# Design review: a helical minibinder for an Actinomycetes zinc-finger protein

The starting design was an 84-residue, three-helix minibinder that laid its first two helices against a zinc-finger protein from Actinomycetes.

Target sequence, possibly one domain of the protein: MSDWSSLERFLRTDPLDAGCAGTFALLDLYVEERLAGGDPEERFPGVAVHLRSCDPCLDDYEGLLAAVET

Starting design: SPSSKDHAAASKRIALMLLDAMKILKRIVGAEEAMKLMQELKAKVLEIVEKAKKAPSKEELEEHIRRVEKAKEDIIREAERIAN

Computed backbone of the complex, before any changes:
Amino acid sequence: MSDWSSLERFLRTDPLDAGCAGTFALLDLYVEERLAGGDPEERFPGVAVHLRSCDPCLDDYEGLLAAVET
Amino acid sequence: SPSSKDHAAASKRIALMLLDAMKILKRIVGAEEAMKLMQELKAKVLEIVEKAKKAPSKEELEEHIRRVEKAKEDIIREAERIAN
């Protein structure tokens, strides 16, 4: 697995519909809450629900989080 | 040539720039337009990353990181033009 793989996962993701826009609006806050040791699922439950049901948004989140934690 | 540690650090720096860009773009143009601009930025950054992975020296790796920084600055200026 390359040192670039998480960043590339984020870069290749294309959230395609209006339901994804609501998640995008909060995604940076969601990632930052996780990085700060908080509970983003509790703070942003609508985002958490969407991430469980939208593979592109989940890829966006997981790729970005992993890349910034590297 | 760049080590695995150099590559990991570059990848993290770029990811942090993109996270910052998301915050700035949303503030300027709102989430929907910011999502569109981020897709433009992601495409440009992916092209740079493909070259950065092949950089033969730390100096060339840093040059590619500066190109990402410029792409970020350019997309922010585009957002400012749209907002005005």

All structures and binding outcomes here were predicted computationally, and none was measured in an experiment.

Binder helix 1 ran from target Asp3 and Trp4, past target Val68, to the acidic target residues Asp28 and Glu32. Helix 2 returned across target Phe24, Phe10 and Leu11 to target Trp4, which helix 3 also reached. Below, residues belong to the binder unless assigned to the target, and the reference is the best design at that point.

## 1. Lys51Ala

Lys51, in helix 2, had no lasting contact with the target. After Lys51Ala, predicted affinity was about the same, and the starting design remained the reference. Alanine made no stable contact either, suggesting that this position lay outside the interface.

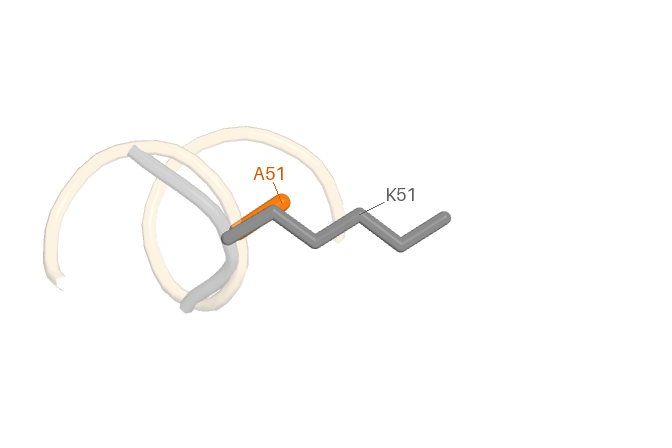
Lys51Ala, with the old side chain gray and the new one orange; target residues, blue in other close-ups, are too distant to appear. In every panel, a dashed line is a polar contact in that particular model; a bond that most other predictions lack is treated as absent in the text.

## 2. Ser4Tyr/Lys12Ile/Gln39Lys

In helix 1, Ser4 hydrogen-bonded to target Asp3, and Lys12 lay against target Val68 and Thr70. Gln39, in helix 2, touched target Asp14 and hydrogen-bonded to the backbone of target Thr13.

Following these changes, the target was predicted to be bound less well than by the reference, and they were dropped. The model could not place the binder reliably, so neither a contact nor a single change could be blamed.

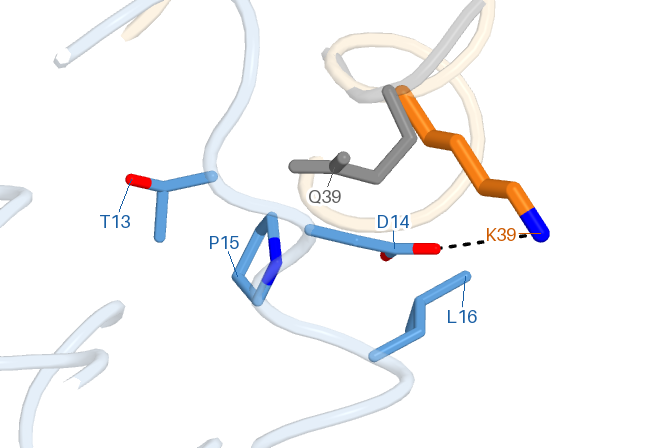
Gln39Lys with target Thr13, Asp14, Pro15 and Leu16.

## 3. Leu61Met

Leu61 reached from helix 3 to target Trp4. Leu61Met left the modelled complex about as stable as before and was not kept. Methionine only grazed the tryptophan, and Gln39 lost its hydrogen bond to target Thr13, so neither interaction appeared critical.

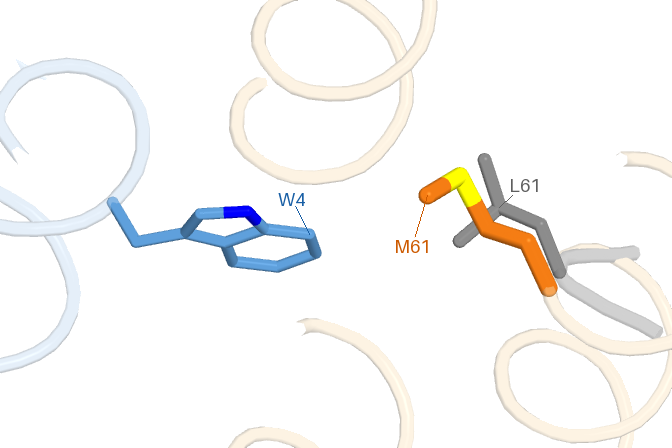
Leu61Met beside target Trp4.

## 4. Lys53Phe

Lys53, in helix 2, rested against target Trp4 and formed a salt bridge with target Glu8. When Lys53Phe was introduced into the reference, predicted binding declined, and lysine stayed.

No dependable binding arrangement emerged. Lysine plausibly suited this site because it offered a hydrocarbon stem to the ring and a positive tip to the acid, whereas phenylalanine had no charge.

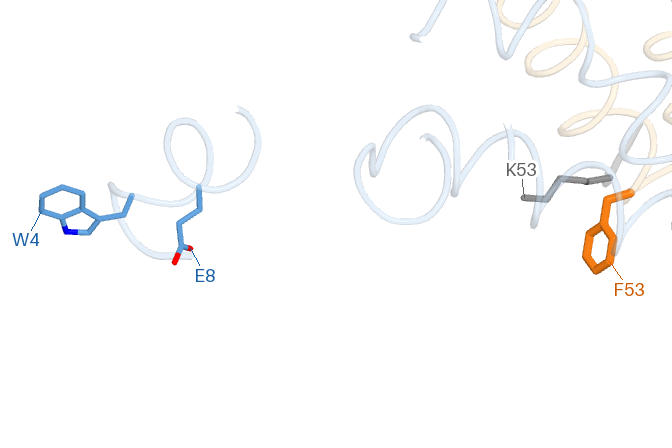
Lys53Phe with target Trp4 and Glu8.

## 5. Lys42Met

Lys42, in helix 2, lay on target Phe10 and Leu11, hydrogen-bonded to the backbone of target Phe10 and Thr13, and formed a salt bridge with target Asp60. Per the model, binding moved upward after Lys42Met, and this design became the reference.

Methionine gave up the polar bonds and settled among target Phe10, Leu11, Thr13, Pro15 and Phe24. Among nearby shifts, Leu18 reached target Leu11, while Lys23 lost its packing but kept its salt bridge to target Glu32. The largely nonpolar pocket probably favored a flexible, uncharged chain, since burying a lysine costs hydration that its bonds may not repay.

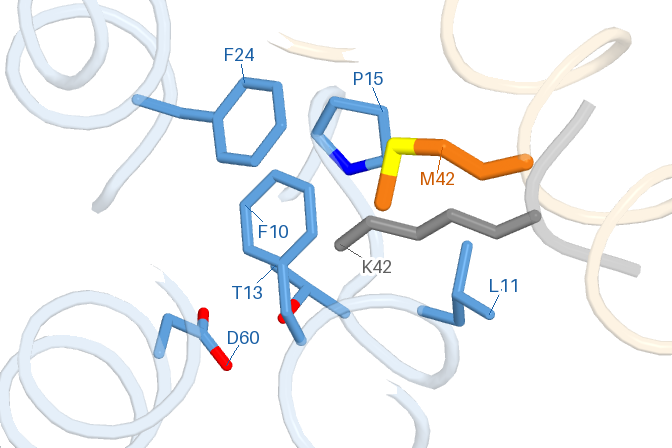
Lys42Met with target Phe10, Leu11, Thr13, Pro15, Phe24 and Asp60.

## 6. Leu18Tyr

Leu18, in helix 1, touched target Phe10 and Leu11. After Leu18Tyr, computed affinity was lower, and the change was discarded.

Tyrosine kept target Phe10 but exchanged target Leu11 for target Leu64, which Leu19 no longer reached. Met42 also lost target Thr13 and Phe24, suggesting that the larger ring disturbed the surrounding packing.

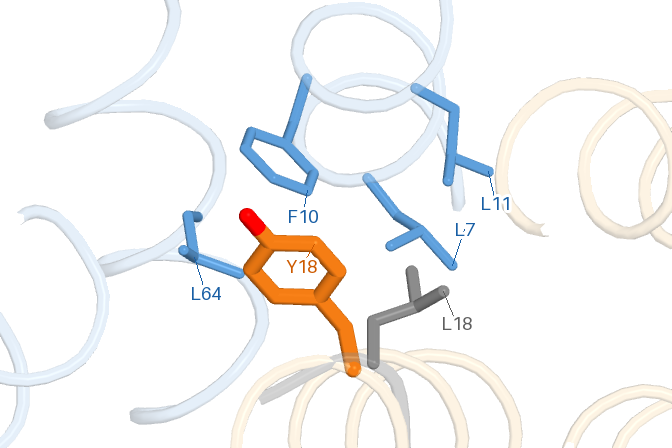
Leu18Tyr with target Leu7, Phe10, Leu11 and Leu64.

## 7. Ser4Val

Ser4, early in helix 1, hydrogen-bonded to target Asp3. Following Ser4Val, the target was expected to be bound about as well as by the reference, which stayed in place.

Valine merely brushed target Asp3, while Glu50 gained a salt bridge to target Arg12. The serine's hydrogen bond was probably worth little, as is common where water competes.

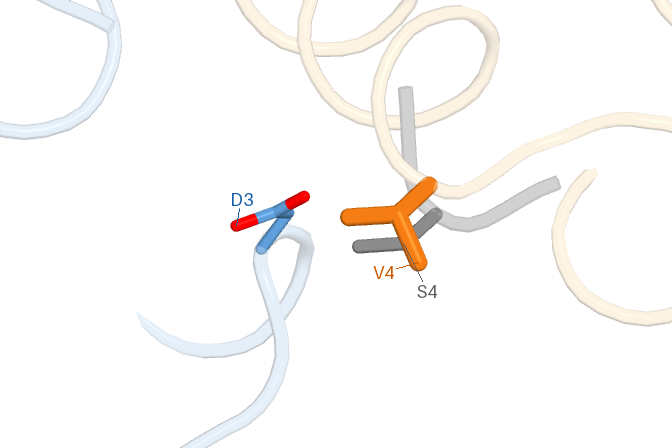
Ser4Val beside target Asp3.

## 8. Leu19Ala/Lys23Gln/Met42Gln

In helix 1, Leu19 touched target Asp28 and Leu64, and Lys23 paired with target Glu32. Met42 occupied the pocket by target Phe10. Together, the changes greatly destabilized the predicted complex and were dropped.

The binder's placement became uncertain. Shortening a nonpolar chain, removing a charge and putting an amide in a nonpolar pocket could each have hurt, but their effects were not separated.

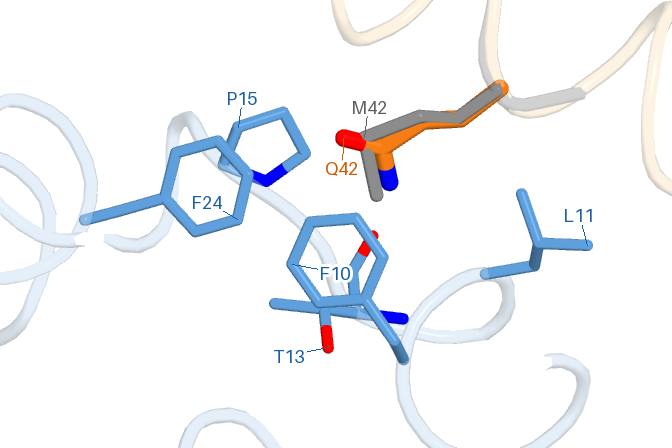
Met42Gln, overlaid on the reference's pose, with target Phe10, Leu11, Thr13, Pro15 and Phe24.

## 9. Ala8Val

Ala8, in helix 1, sat against target Asp3. With Ala8Val introduced, modelled binding held steady, and the reference stood. Valine additionally reached target Thr70, and Glu50 again paired with target Arg12. These extra contacts, probably peripheral, brought no evident benefit.

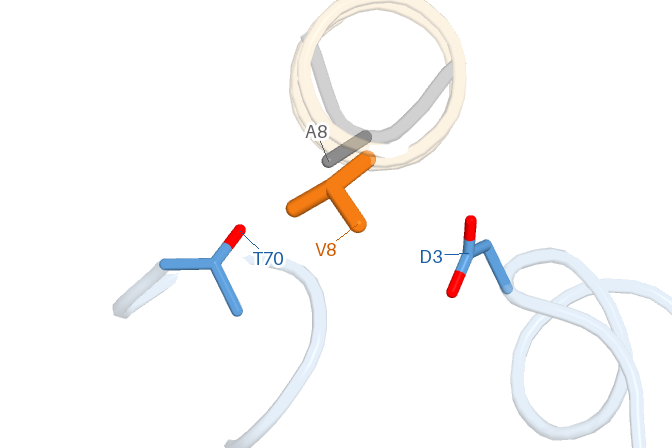
Ala8Val with target Asp3 and Thr70.

## 10. Lys36Leu/Gln39Asn/Leu61Glu

In helix 2, Lys36 touched target Leu16, while Gln39 hydrogen-bonded to target Asp14 and lay against target Pro15 and Leu16. Leu61 met target Trp4. According to the model, binding moved downward after these changes, and none was kept.

Leu36 and Asn39 preserved the packing on the target loop, but the shorter asparagine lost the hydrogen bond. Glu61 scarcely reached target Trp4, and Met42 lost target Thr13, although Glu50 paired with target Arg12. The missing bond or the new charge near the tryptophan may have mattered, but neither was isolated.

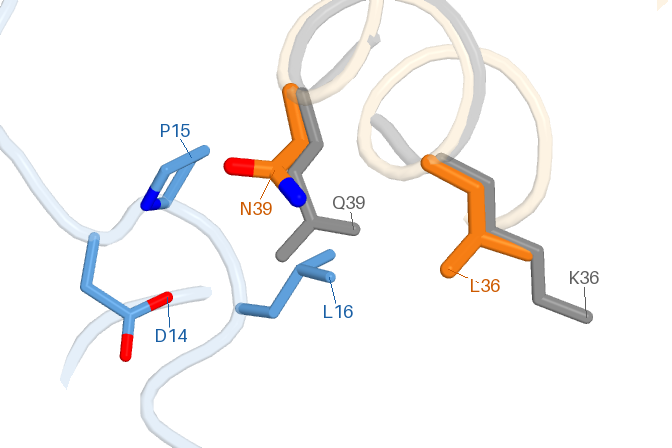
Gln39Asn and Lys36Leu with target Asp14, Pro15 and Leu16.

## 11. His7Val/Ile14Val/Ala52Met

His7 and Ile14 in helix 1 and Ala52 in helix 2 all bordered target Trp4. His7 also hydrogen-bonded to it and touched target Asp3, while Ile14 reached target Leu7. After these changes, predicted affinity was higher, and the design became the reference.

Val7 met target Ser2 and Trp4, Val14 kept only target Leu7, and Met52 lay against target Trp4. Ser4 and Ala8 let go of target Asp3, and Glu50 paired with target Arg12 while approaching the like-charged target Glu8. Better nonpolar packing around the tryptophan was a plausible cause, though the credit belonged to the set.

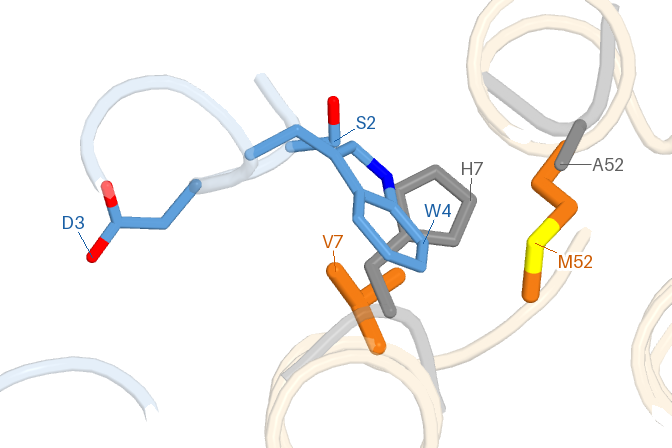
His7Val and Ala52Met with target Ser2, Asp3 and Trp4.

## 12. Met42Ile

Met42 contacted target Phe10, Leu11, Thr13, Pro15 and Phe24. Following Met42Ile, the target was predicted to be bound far less well than by the reference, so methionine stayed.

Isoleucine retained only target Phe10 and Leu11. Met35 and Met38 gained contacts, but Val7, Leu18 and Lys36 lost some. Being nonpolar was apparently insufficient: the shorter, branched chain seemed unable to match methionine's reach across the pocket.

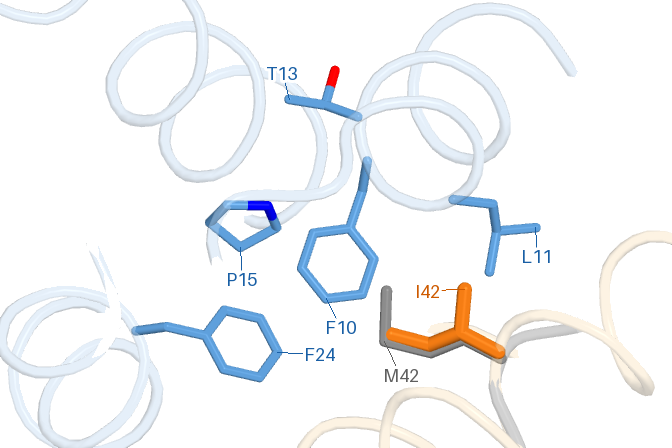
Met42Ile with target Phe10, Leu11, Thr13, Pro15 and Phe24.

## 13. Ala15Thr

Ala15, in helix 1, only skimmed target Leu7, Leu64, Ala67 and Val68. Ala15Thr greatly stabilized the modelled complex and was carried forward in the new reference.

Threonine sat against target Leu64, Ala67 and Val68, with no contacts changing elsewhere. It probably filled a gap that alanine had left beside this target helix. No hydrogen bond from its hydroxyl to the target was seen.

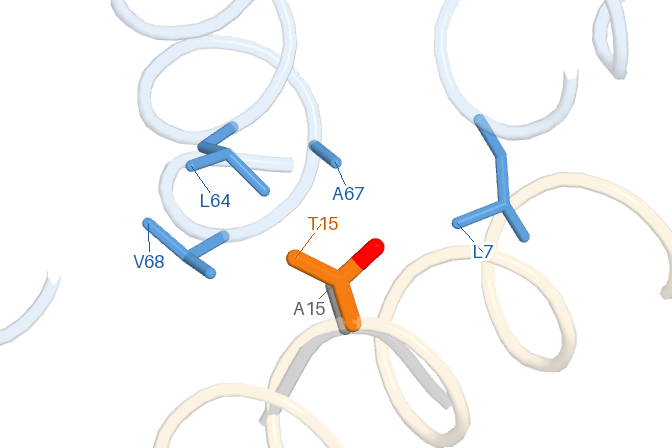
Ala15Thr with target Leu7, Leu64, Ala67 and Val68.

## 14. Leu19Met

Leu19, a helical turn from Thr15, rested on target Asp28. When Leu19Met was introduced, predicted binding declined sharply, and leucine was retained.

Methionine extended to target Val31 and Glu32 as well. However, Lys12 lost target Ala67 and its hydrogen bond to the backbone of target Thr70, and Leu46 lost target Glu8. The longer chain may have shifted the binder, gaining local contact at the expense of the wider fit.

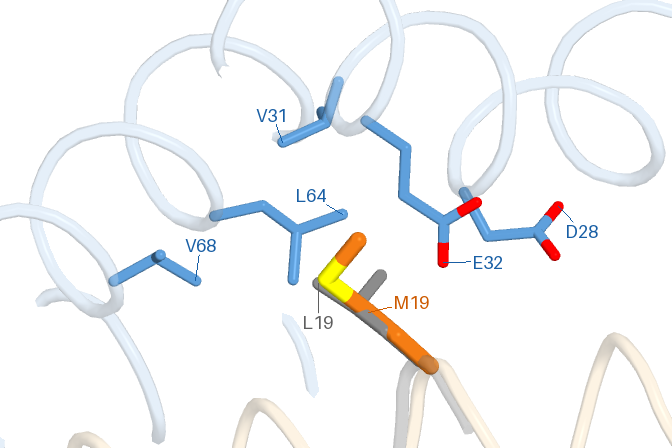
Leu19Met with target Asp28, Val31, Glu32, Leu64 and Val68.

## 15. Lys23Glu

Lys23, in helix 1, formed a salt bridge with target Glu32. Per the model, binding moved steeply downward after Lys23Glu, and the change was rejected.

The model found no trustworthy placement for the binder. Reversing the charge probably replaced attraction with repulsion at the acidic patch of target Asp28 and Glu32.

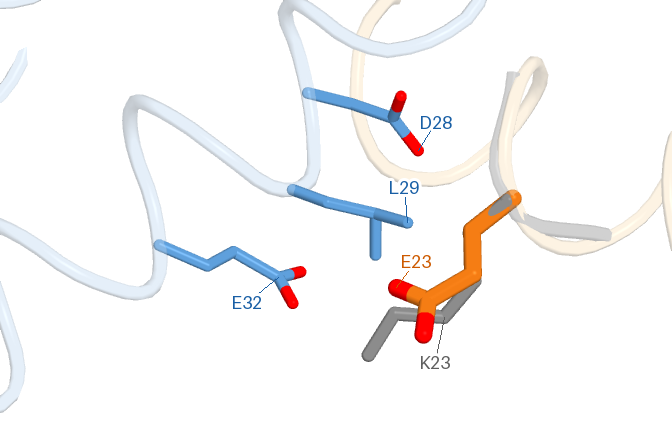
Lys23Glu, overlaid on the reference's pose, with target Asp28, Leu29 and Glu32.

## 16. Val14His

Val14, in helix 1, touched target Leu7. After Val14His, expected affinity was lower, and valine stayed.

Histidine touched the same residue, so the contacts did not explain the result. Its polar ring may have suited this nonpolar site less well than an aliphatic chain.

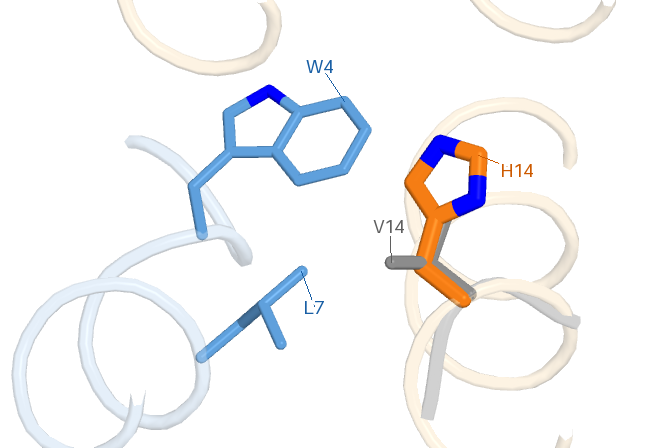
Val14His with target Trp4 and Leu7.

## 17. Met22Phe

Met22, in helix 1, lay against target Phe24 and Asp28. Following Met22Phe, the target was predicted to be bound about as well as by the reference, and the change was not adopted.

Phenylalanine added target Ala25, while Met35 gained target Ala21 and Met38 gained target Phe24. The site seemed to have room for a ring without rewarding it.

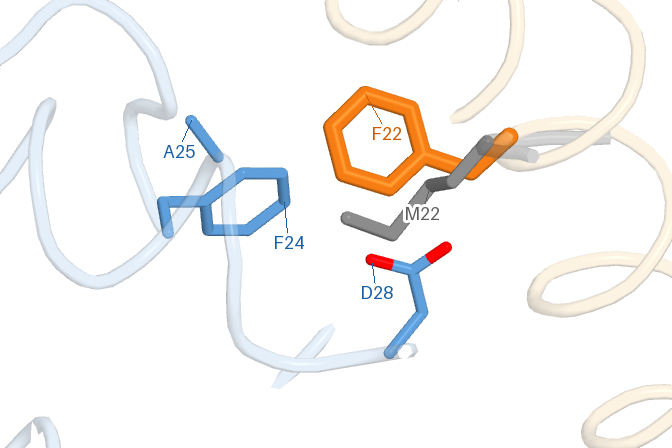
Met22Phe with target Phe24, Ala25 and Asp28.

## The final design and what the target wants

The best was design 13, which carried His7Val/Ile14Val/Ala15Thr/Lys42Met/Ala52Met. Its interface was modelled with confidence, and its predicted binding was far better than that of the starting design.

Final design: SPSSKDVAAASKRVTLMLLDAMKILKRIVGAEEAMKLMQELMAKVLEIVEKMKKAPSKEELEEHIRRVEKAKEDIIREAERIAN

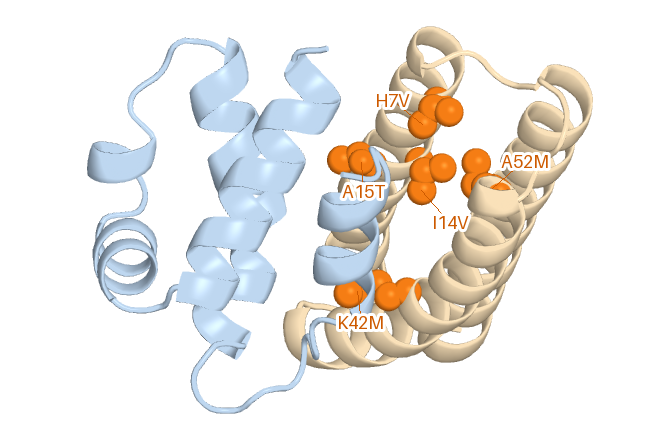
The final complex, with the target pale blue, the binder pale orange and side chains that differ from the start as orange spheres.

The predictions favored a closely fitted, mostly nonpolar center. The clearest preferences were for long, unbranched methionine at binder position 42, among target Phe10, Leu11, Pro15 and Phe24, and compact threonine at 15, against target Leu64, Ala67 and Val68. Leucine was preferred at 18 and 19. Val7, Val14 and Met52 were favored as a group around target Trp4 and Leu7.

At the edges, the predictions favored positive side chains facing target acids: Lys23 at target Glu32 and Lys53 at target Glu8. The final design also held a salt bridge from Lys26 to target Asp28 and hydrogen bonds from Lys12 and Gln39, though none of these positions was tested alone.

The predictions argued against an acid at 23, phenylalanine at 53, lysine or isoleucine at 42, polar rings at 14 and 18, and methionine at 19. The single changes at 4, 8, 22, 51 and 61 made little difference. Added contact alone was a poor guide, and a larger side chain seemed most useful where it filled a gap without unseating its neighbors.